The target is a TAL effector repeat-containing protein from Burkholderiaceae, or possibly one domain of it. The site is a largely helical surface near its N-terminus, combining nonpolar and charged side chains.

Target sequence: MQAVLDYEQVFRQRGFARVDIIKITGNDGGAQALKAVIVHGSTLNERGYSGANIVKIAGNGGGARAIEAVVMHGPTLCERGYSRTDIVKITDNNGGAQALKAVFEHGPAFTQAGRSNEDIVDMAARIGAAGQIRKMAAQLSKRQ

The starting design is a 63-residue minibinder: MPFLSEDEARRIAERVGRPPSVVASHRVLLEILENPGSTPEQRQEAGDILEIMDAGLRRALAA

Backbone model:
């Protein structure tokens, strides 16, 4: 019938197959996510993100913003001890850009209050995490 | 083979039942090729993806 995978094994610069393109483009704003991947892909590859990592970051609702957030905040988060795996995990959800930004903005306060980076990643790597993180950070501020 | 134009891709996508995001993505790829600010690497990647998308659209139309 149709070709087995509805895609070709076309390995270019980042090794994207047709299924990866479908995943990047398949959500609200997917054309912008694809653009962000093309524009920023070399930067992310140079920092050690694989093509599979990039597909995960870009392949949710708001994927363009997630890619941009990783470009913008990723180096600082790595300096704070988050792995690239942690960053991908945080961003691999709808609203992942906002979750990553919340970790960037409030993570130090949680660390100062005694939370590990592992705890912070667990808080952030879920849908709706940005709002919850901001609420919890506000509660820490009241106690200080 | 030359890339499908935005209008050709839209007409085929509508006929074969592809979602609007396919049309929007095709347009973005053509814009990257046409933008003087695009790097050679960006142009190559956009062209590679267009080749895949156009082939998929043409196969679906021929079925």
């Amino acid at each position: 019938m149709q070709a087995v995978l509805d895609y070709e094994q076309v390995f270019r610069q980042r090794g994207f197959a047709r299924v990866d393109i479908i995943k990047i483009t398949g959500n609200d704003g997917g054309a912008q996510a694809l653009k962000a991947v093309i524009v920023h892909g070399s930067t992310l590859n140079e920092r050690g993100y694989s093509g599979a990592n990039i597909v995960k970051i870009a392949g949710n609702g708001g994927g363009a913003r997630a890619i941009e957030a990783v470009v913008m905040h990723g180096p600082t988060l790595c300096e704070r001890g988050y792995s690239r795996t942690d960053i991908v995990k945080i961003t691999d959800n709808n609203g992942g850009a906002q979750a990553l930004k919340a970790v960037f903005e409030h993570g130090p306060a949680f660390t100062q209050a005694g939370r590990s980076n592992e705890d912070i990643v667990d808080m952030a790597a879920r849908i709706g995490a940005a709002g919850q993180i901001r609420k919890m950070a506000a509660q820490l501020s009241k106690r200080q | 083979m030359p890339f499908l134009s935005e209008d050709e891709a839209r007409r085929i996508a509508e006929r074969v039942g592809r979602p609007p995001s396919v049309v929007a993505s095709h347009r973005v790829l053509l814009e990257i090729l046409e933008n003087p600010g695009s790097t050679p690497e960006q142009r190559q990647e956009a062209g590679d993806i267009l080749e895949i998308m156009d082939a998929g659209l043409r196969r679906a139309l021929a079925a």

All structures and binding outcomes here come from prediction, and none has been measured. Each trial applies one or two swaps to the parent, the best design so far.

Trial 1 swaps glutamate 45 to methionine and aspartate 48 to tyrosine, both in binder helix 3. The predicted interaction gains greatly in strength, and the variant becomes the parent. The acids formed salt bridges with target Arg14 and Arg12. In a shifted pose, Met45 lies against target Val10, Phe11, Arg14, Phe16 and Ile38, while Tyr48 meets Tyr7, Glu8 and Phe11 and hydrogen-bonds to Arg18. Covering nonpolar surface probably outweighs the lost bridges, though neither swap is tested alone.

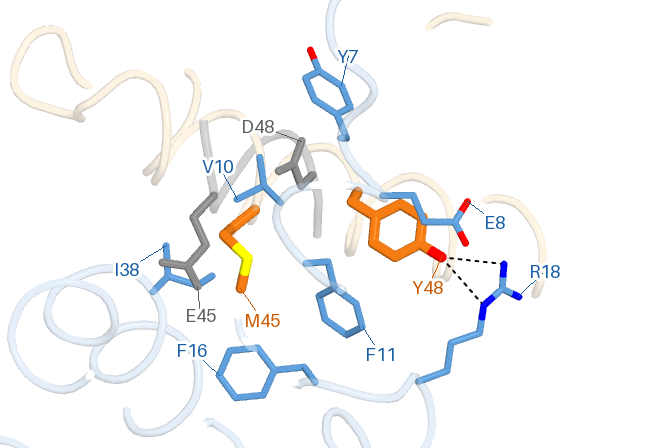
Glutamate 45 to methionine and aspartate 48 to tyrosine (old side chains gray, new orange), with target Tyr7, Phe11, Phe16 and Ile38 in blue. The close-ups each come from a single predicted structure, whose polar contacts are dashed; a bond that most other predictions lack is treated as absent in the text.

Trial 2 introduces glutamine 44 to leucine and tyrosine 48 to lysine, giving a reduced predicted affinity. Both new residues contact target Tyr7, but position 48 gives up Glu8, Phe11 and Arg18. A flexible, charged lysine may replace the ring poorly.

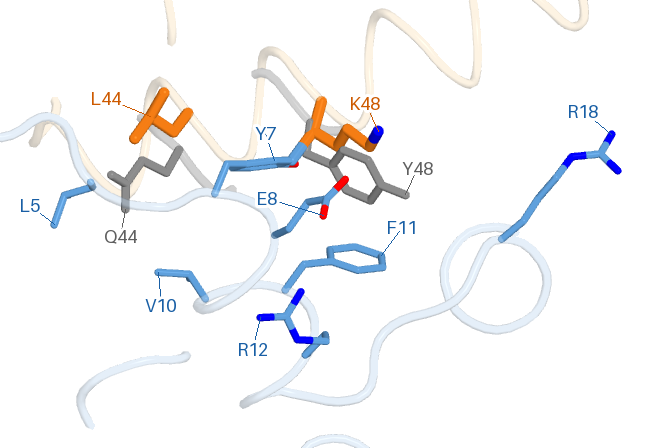
Glutamine 44 to leucine and tyrosine 48 to lysine, near target Tyr7 and Phe11.

In trial 3, with glutamate 41 to aspartate in helix 3, modelled recognition of the target is poorer. The contact with target Val10 and the salt bridge to Arg14 disappear. Aspartate keeps the charge but is one carbon shorter, suggesting that reach matters.

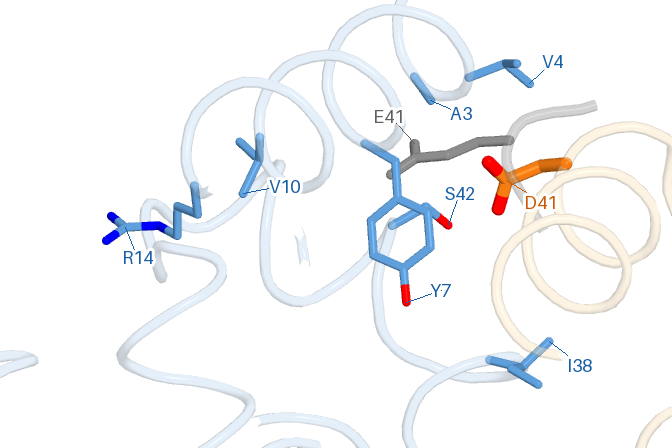
Glutamate 41 to aspartate, with target Val10 and Arg14.

Edited by alanine 24 to valine and glutamate 41 to glutamine in trial 4, the binder is expected to bind far less strongly. No reliable pose emerges. Ala24, in helix 2, only grazed target Ala31, whereas Glu41 made a salt bridge that neutral glutamine cannot form. Either swap could be responsible.

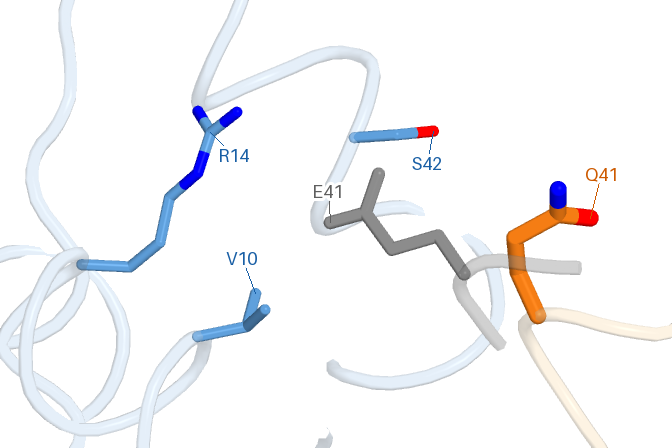
Glutamate 41 to glutamine, with target Val10, Arg14 and Ser42.

Trial 5 swaps leucine 29 to glutamate and glutamate 41 to lysine. The predicted interaction loses much of its strength, and the binder cannot be placed with confidence. A charge where Leu29 met target Leu34 is plausibly costly, as is a positive side chain facing target Arg14.

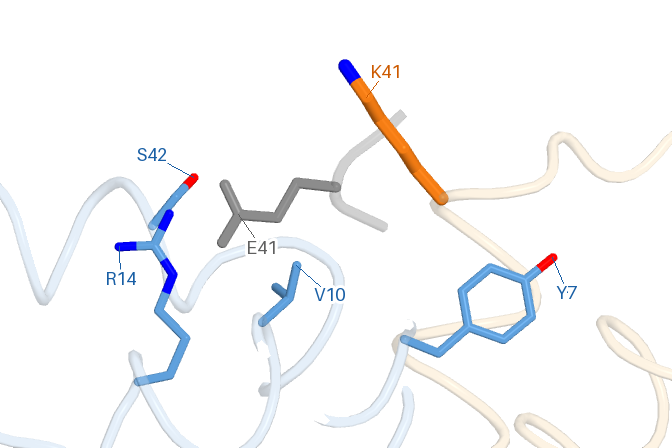
Glutamate 41 to lysine, overlaid on the parent's pose near target Val10 and Arg14.

Introduced in trial 6, leucine 29 to methionine and tyrosine 48 to phenylalanine give a severely compromised predicted affinity. Met29 keeps target Leu34 and adds Ile38. Phe48 retains the ring contacts but cannot hydrogen-bond to target Arg18, and binder Gln42 releases target Val39. These modest changes do not readily explain so large a drop.

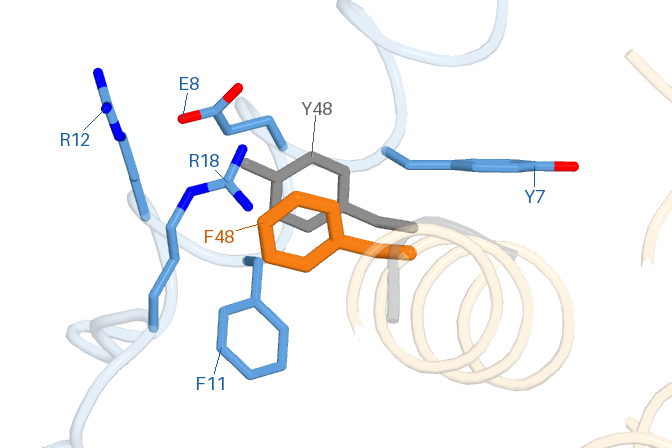
Tyrosine 48 to phenylalanine, with target Tyr7, Phe11 and Arg18.

In trial 7, with serine 21 to threonine and tyrosine 48 to phenylalanine, modelled recognition is better, and both swaps carry forward. Ser21, in helix 2, had no stable partner, while Thr21 brushes target Thr25 and Asn27. Phe48 again loses the hydrogen bond. Since trial 6 shares that swap, the contrast points to a benefit from Thr21, a cost from Met29, or both.

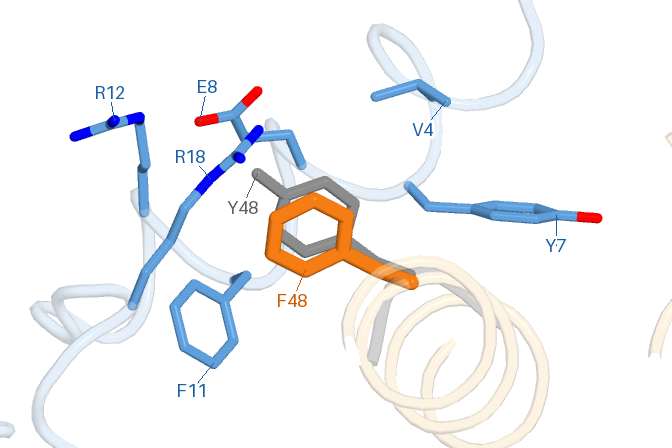
Tyrosine 48 to phenylalanine, with target Tyr7, Glu8 and Phe11.

With isoleucine 32 to phenylalanine and phenylalanine 48 to tyrosine, the trial 8 binder is expected to bind more strongly and becomes the parent. Ile32, in helix 2, reached only target Ile38, whereas Phe32 spans Lys35, Ile38 and Val39. The restored Tyr48 hydrogen-bonds to the backbone of target Phe16. Wider packing and the new bond may both contribute.

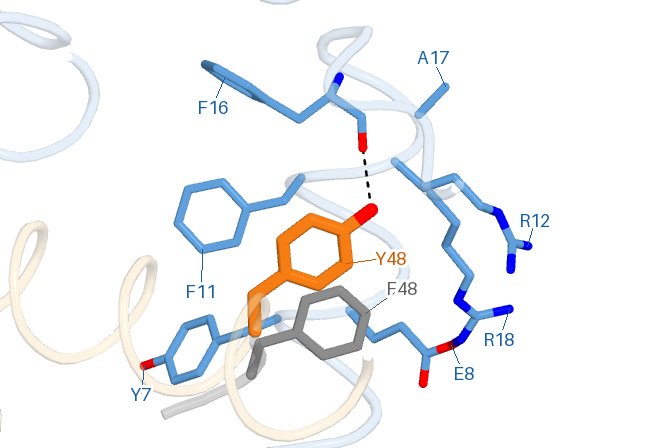
Phenylalanine 48 to tyrosine, with target Glu8, Phe11 and Phe16.

Trial 9 swaps glutamate 41 to proline and glutamine 42 to arginine. The predicted interaction weakens sharply, leaving no dependable pose. Proline cannot pair with target Arg14 and may distort helix 3, while arginine brings a charge to where Gln42 rested against target Ile38.

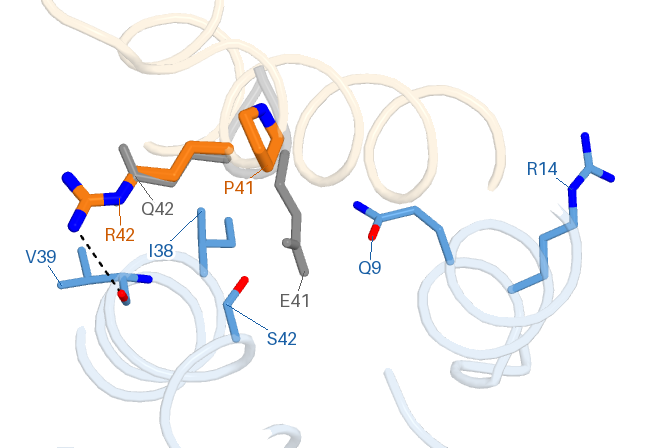
Glutamate 41 to proline and glutamine 42 to arginine, near target Arg14 and Ile38.

Trial 10 introduces methionine 1 to serine, giving an improved predicted affinity, and the swap is kept. Binder Met1 only skimmed the target's own Met1, and Ser1 makes no lasting contact. Elsewhere, binder Thr21 settles against target Asn27 and hydrogen-bonds to the Gly26 backbone, while binder Ser25 bonds to the backbone of target Thr25. The benefit seems indirect, and contacts at position 1 do not explain it.

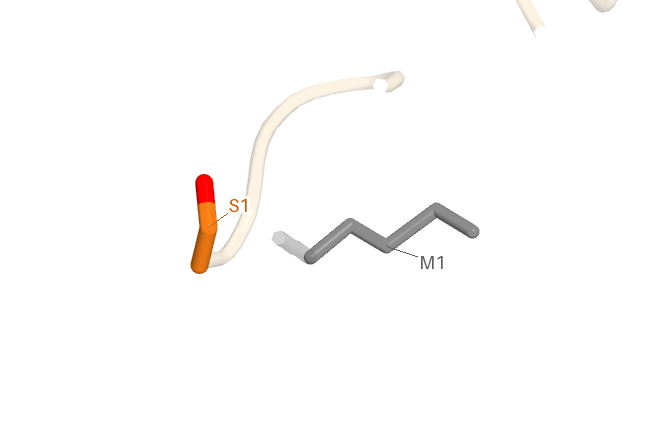
Methionine 1 to serine, with the earlier binder overlaid on the new pose and no target residue near enough to draw.

In trial 11, with valine 28 to phenylalanine and alanine 46 to serine, modelled recognition is much poorer. Val28 touched target Ala31 and Lys35, but Phe28 keeps only Lys35, and position 46 remains peripheral. The backbone bonds gained in trial 10 vanish, perhaps because the bulky ring displaces helix 2.

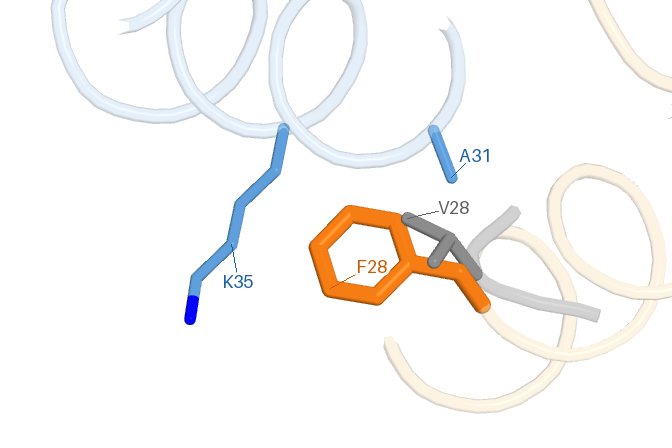
Valine 28 to phenylalanine, with target Ala31 and Lys35.

Edited by phenylalanine 32 to tyrosine and methionine 53 to phenylalanine in trial 12, the binder is expected to bind far less strongly. Its placement is too uncertain to assign contacts. The added hydroxyl may be unwelcome near target Ile38 and Val39, or a rigid ring may not fit where Met53 met target Thr25.

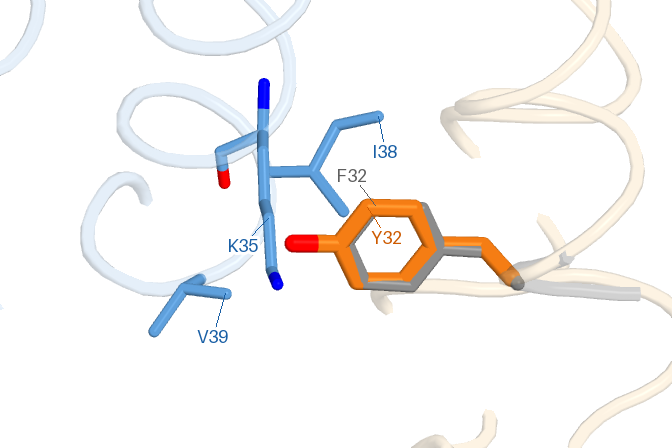
Phenylalanine 32 to tyrosine, overlaid on the parent's pose beside target Lys35, Ile38 and Val39.

Trial 13 swaps glutamine 44 to valine, and the predicted interaction loses considerable strength against the parent. Gln44 hydrogen-bonded to target Tyr7 and lay against both Tyr7 and Phe11. Valine keeps only the Tyr7 packing, and the helix 2 bonds to target Thr25 and Gly26 also go. Glutamine's length and polar tip both appear useful.

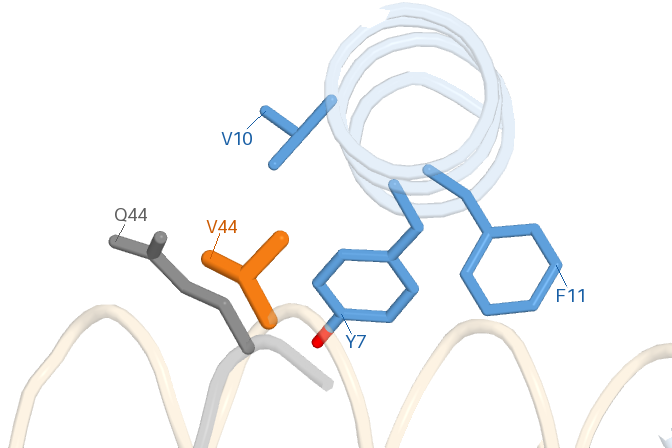
Glutamine 44 to valine, with target Tyr7, Val10 and Phe11.

Introduced in trial 14, tyrosine 48 to glutamate and isoleucine 52 to leucine give a lower predicted affinity. Glu48 loses target Phe11, Arg12 and the Phe16 bond, and scarcely reaches the like-charged Glu8. Leu52 holds none of isoleucine's contacts with target Arg18, Ile21 and Ile22. Both positions shed packing, so either may account for the decline.

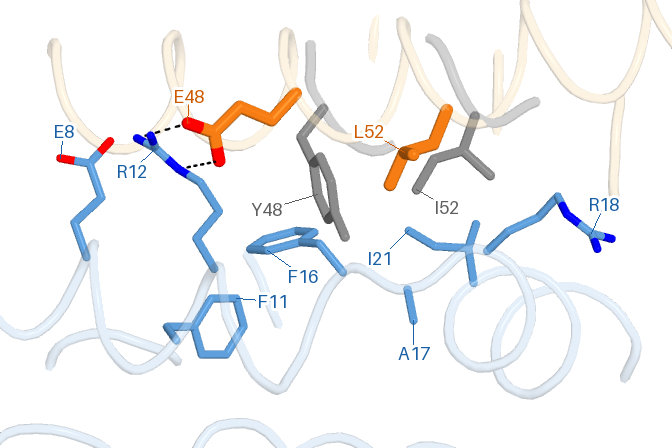
Tyrosine 48 to glutamate and isoleucine 52 to leucine, near target Glu8, Phe11, Arg18 and Ile21.

In trial 15, with alanine 24 to glutamine and serine 25 to tyrosine, modelled recognition is far poorer. Gln24 stays marginal. Tyr25 adds packing against target Gly30 and Ala31 but loses serine's bond to the Ala31 backbone, and binder Thr21 leaves target Gly26 and Asn27. This close approach to the target's backbone probably suits a small side chain.

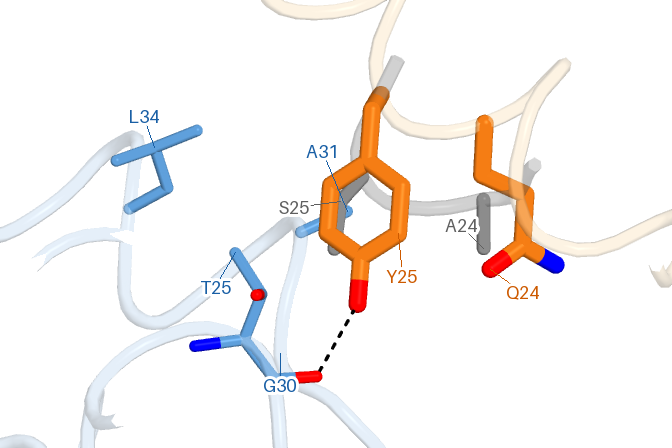
Alanine 24 to glutamine and serine 25 to tyrosine, near target Thr25, Gly30 and Ala31.

With glutamine 44 to histidine and isoleucine 52 to valine, the trial 16 binder is expected to bind less strongly. His44 still touches target Tyr7 but loses the hydrogen bond and the Phe11 contact. The shorter Val52 no longer reaches target Ile21. Each swap plausibly loosens the fit of helix 3.

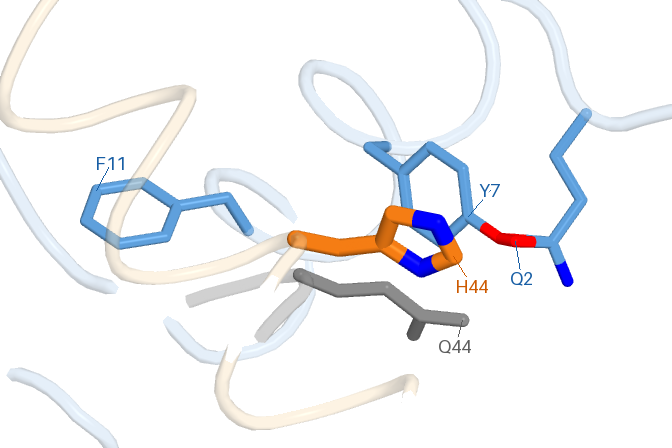
Glutamine 44 to histidine, with target Tyr7 and Phe11.

Trial 17 swaps alanine 24 to asparagine and glutamine 44 to tyrosine. The predicted interaction is much weaker than the parent's. Asn24 hardly engages target Ala31, while Tyr44 lies against Tyr7, Glu8 and Phe11 without glutamine's hydrogen bond. Helix 2 also loses its bonds to target Thr25 and Gly26, and the added packing apparently does not compensate.

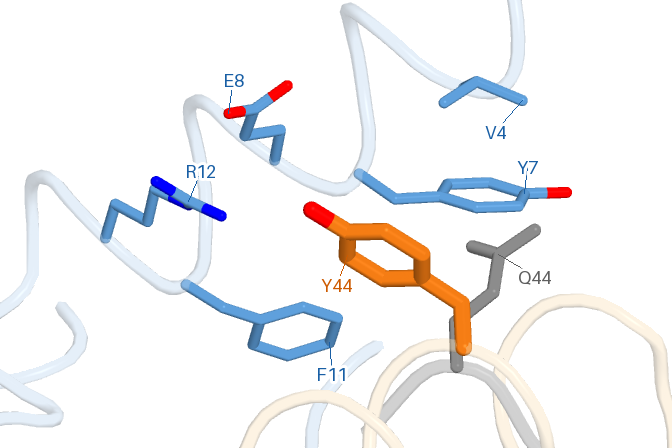
Glutamine 44 to tyrosine, with target Tyr7, Glu8 and Phe11.

Trial 18 introduces methionine 45 to isoleucine, giving a compromised predicted affinity. Met45 nestled among target Phe11, Phe16, Val37 and Ile38. The pose shifts, and Ile45 meets target Leu5 and Tyr7 instead. As both side chains are nonpolar, the pocket seems to prefer methionine's long, unbranched shape.

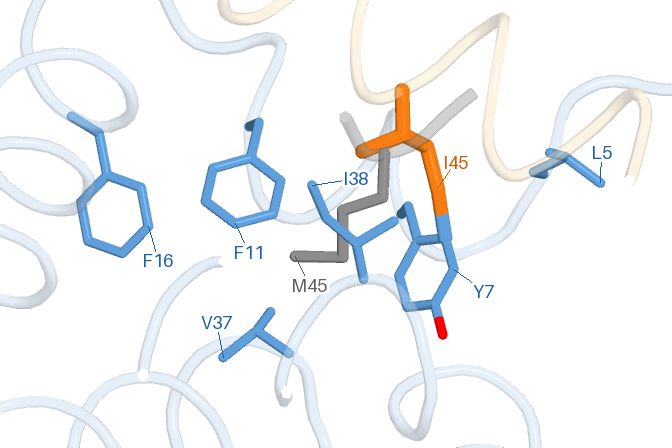
Methionine 45 to isoleucine, with target Leu5, Tyr7, Phe11, Phe16 and Ile38.

The best design overall comes from trial 10 and is predicted to bind far better than the start, with a confidently modelled interface. It carries methionine 1 to serine, serine 21 to threonine, isoleucine 32 to phenylalanine, glutamate 45 to methionine and aspartate 48 to tyrosine.

Final sequence: SPFLSEDEARRIAERVGRPPTVVASHRVLLEFLENPGSTPEQRQMAGYILEIMDAGLRRALAA

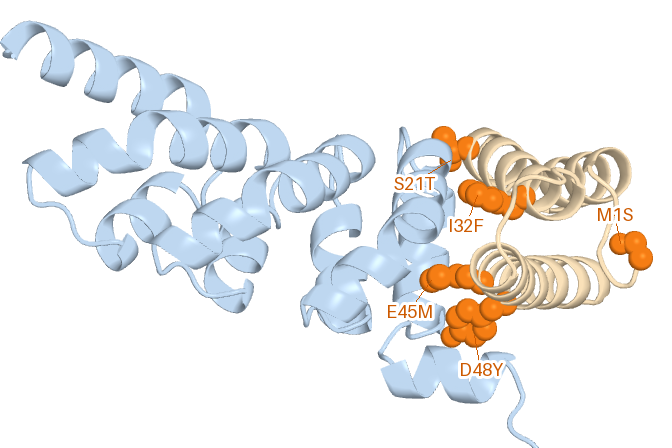
The final complex, with the target pale blue, the binder pale orange and side chains that differ from the start as orange spheres.

Against this target, the predictions favor a nonpolar core edged with polar contacts. On binder helix 3, that means a flexible methionine at 45 for the pocket around target Phe11 and Phe16, an aromatic ring at 48, and isoleucines at 49 and 52 against target Ile21. At the edge, they favor a glutamate at 41 that reaches target Arg14 and a glutamine at 44 that hydrogen-bonds to target Tyr7. On helix 2, they favor small hydroxyl-bearing residues at 21 and 25 beside the target's backbone, a compact valine at 28, and phenylalanine at 32 across target Lys35, Ile38 and Val39.

Single swaps argue against shortening the acid at 41 or placing β-branched residues at 44 or 45. Less certainly, because the evidence comes from paired swaps, the predictions disfavor charges at 29 and 48 and bulky rings at 25 and 28.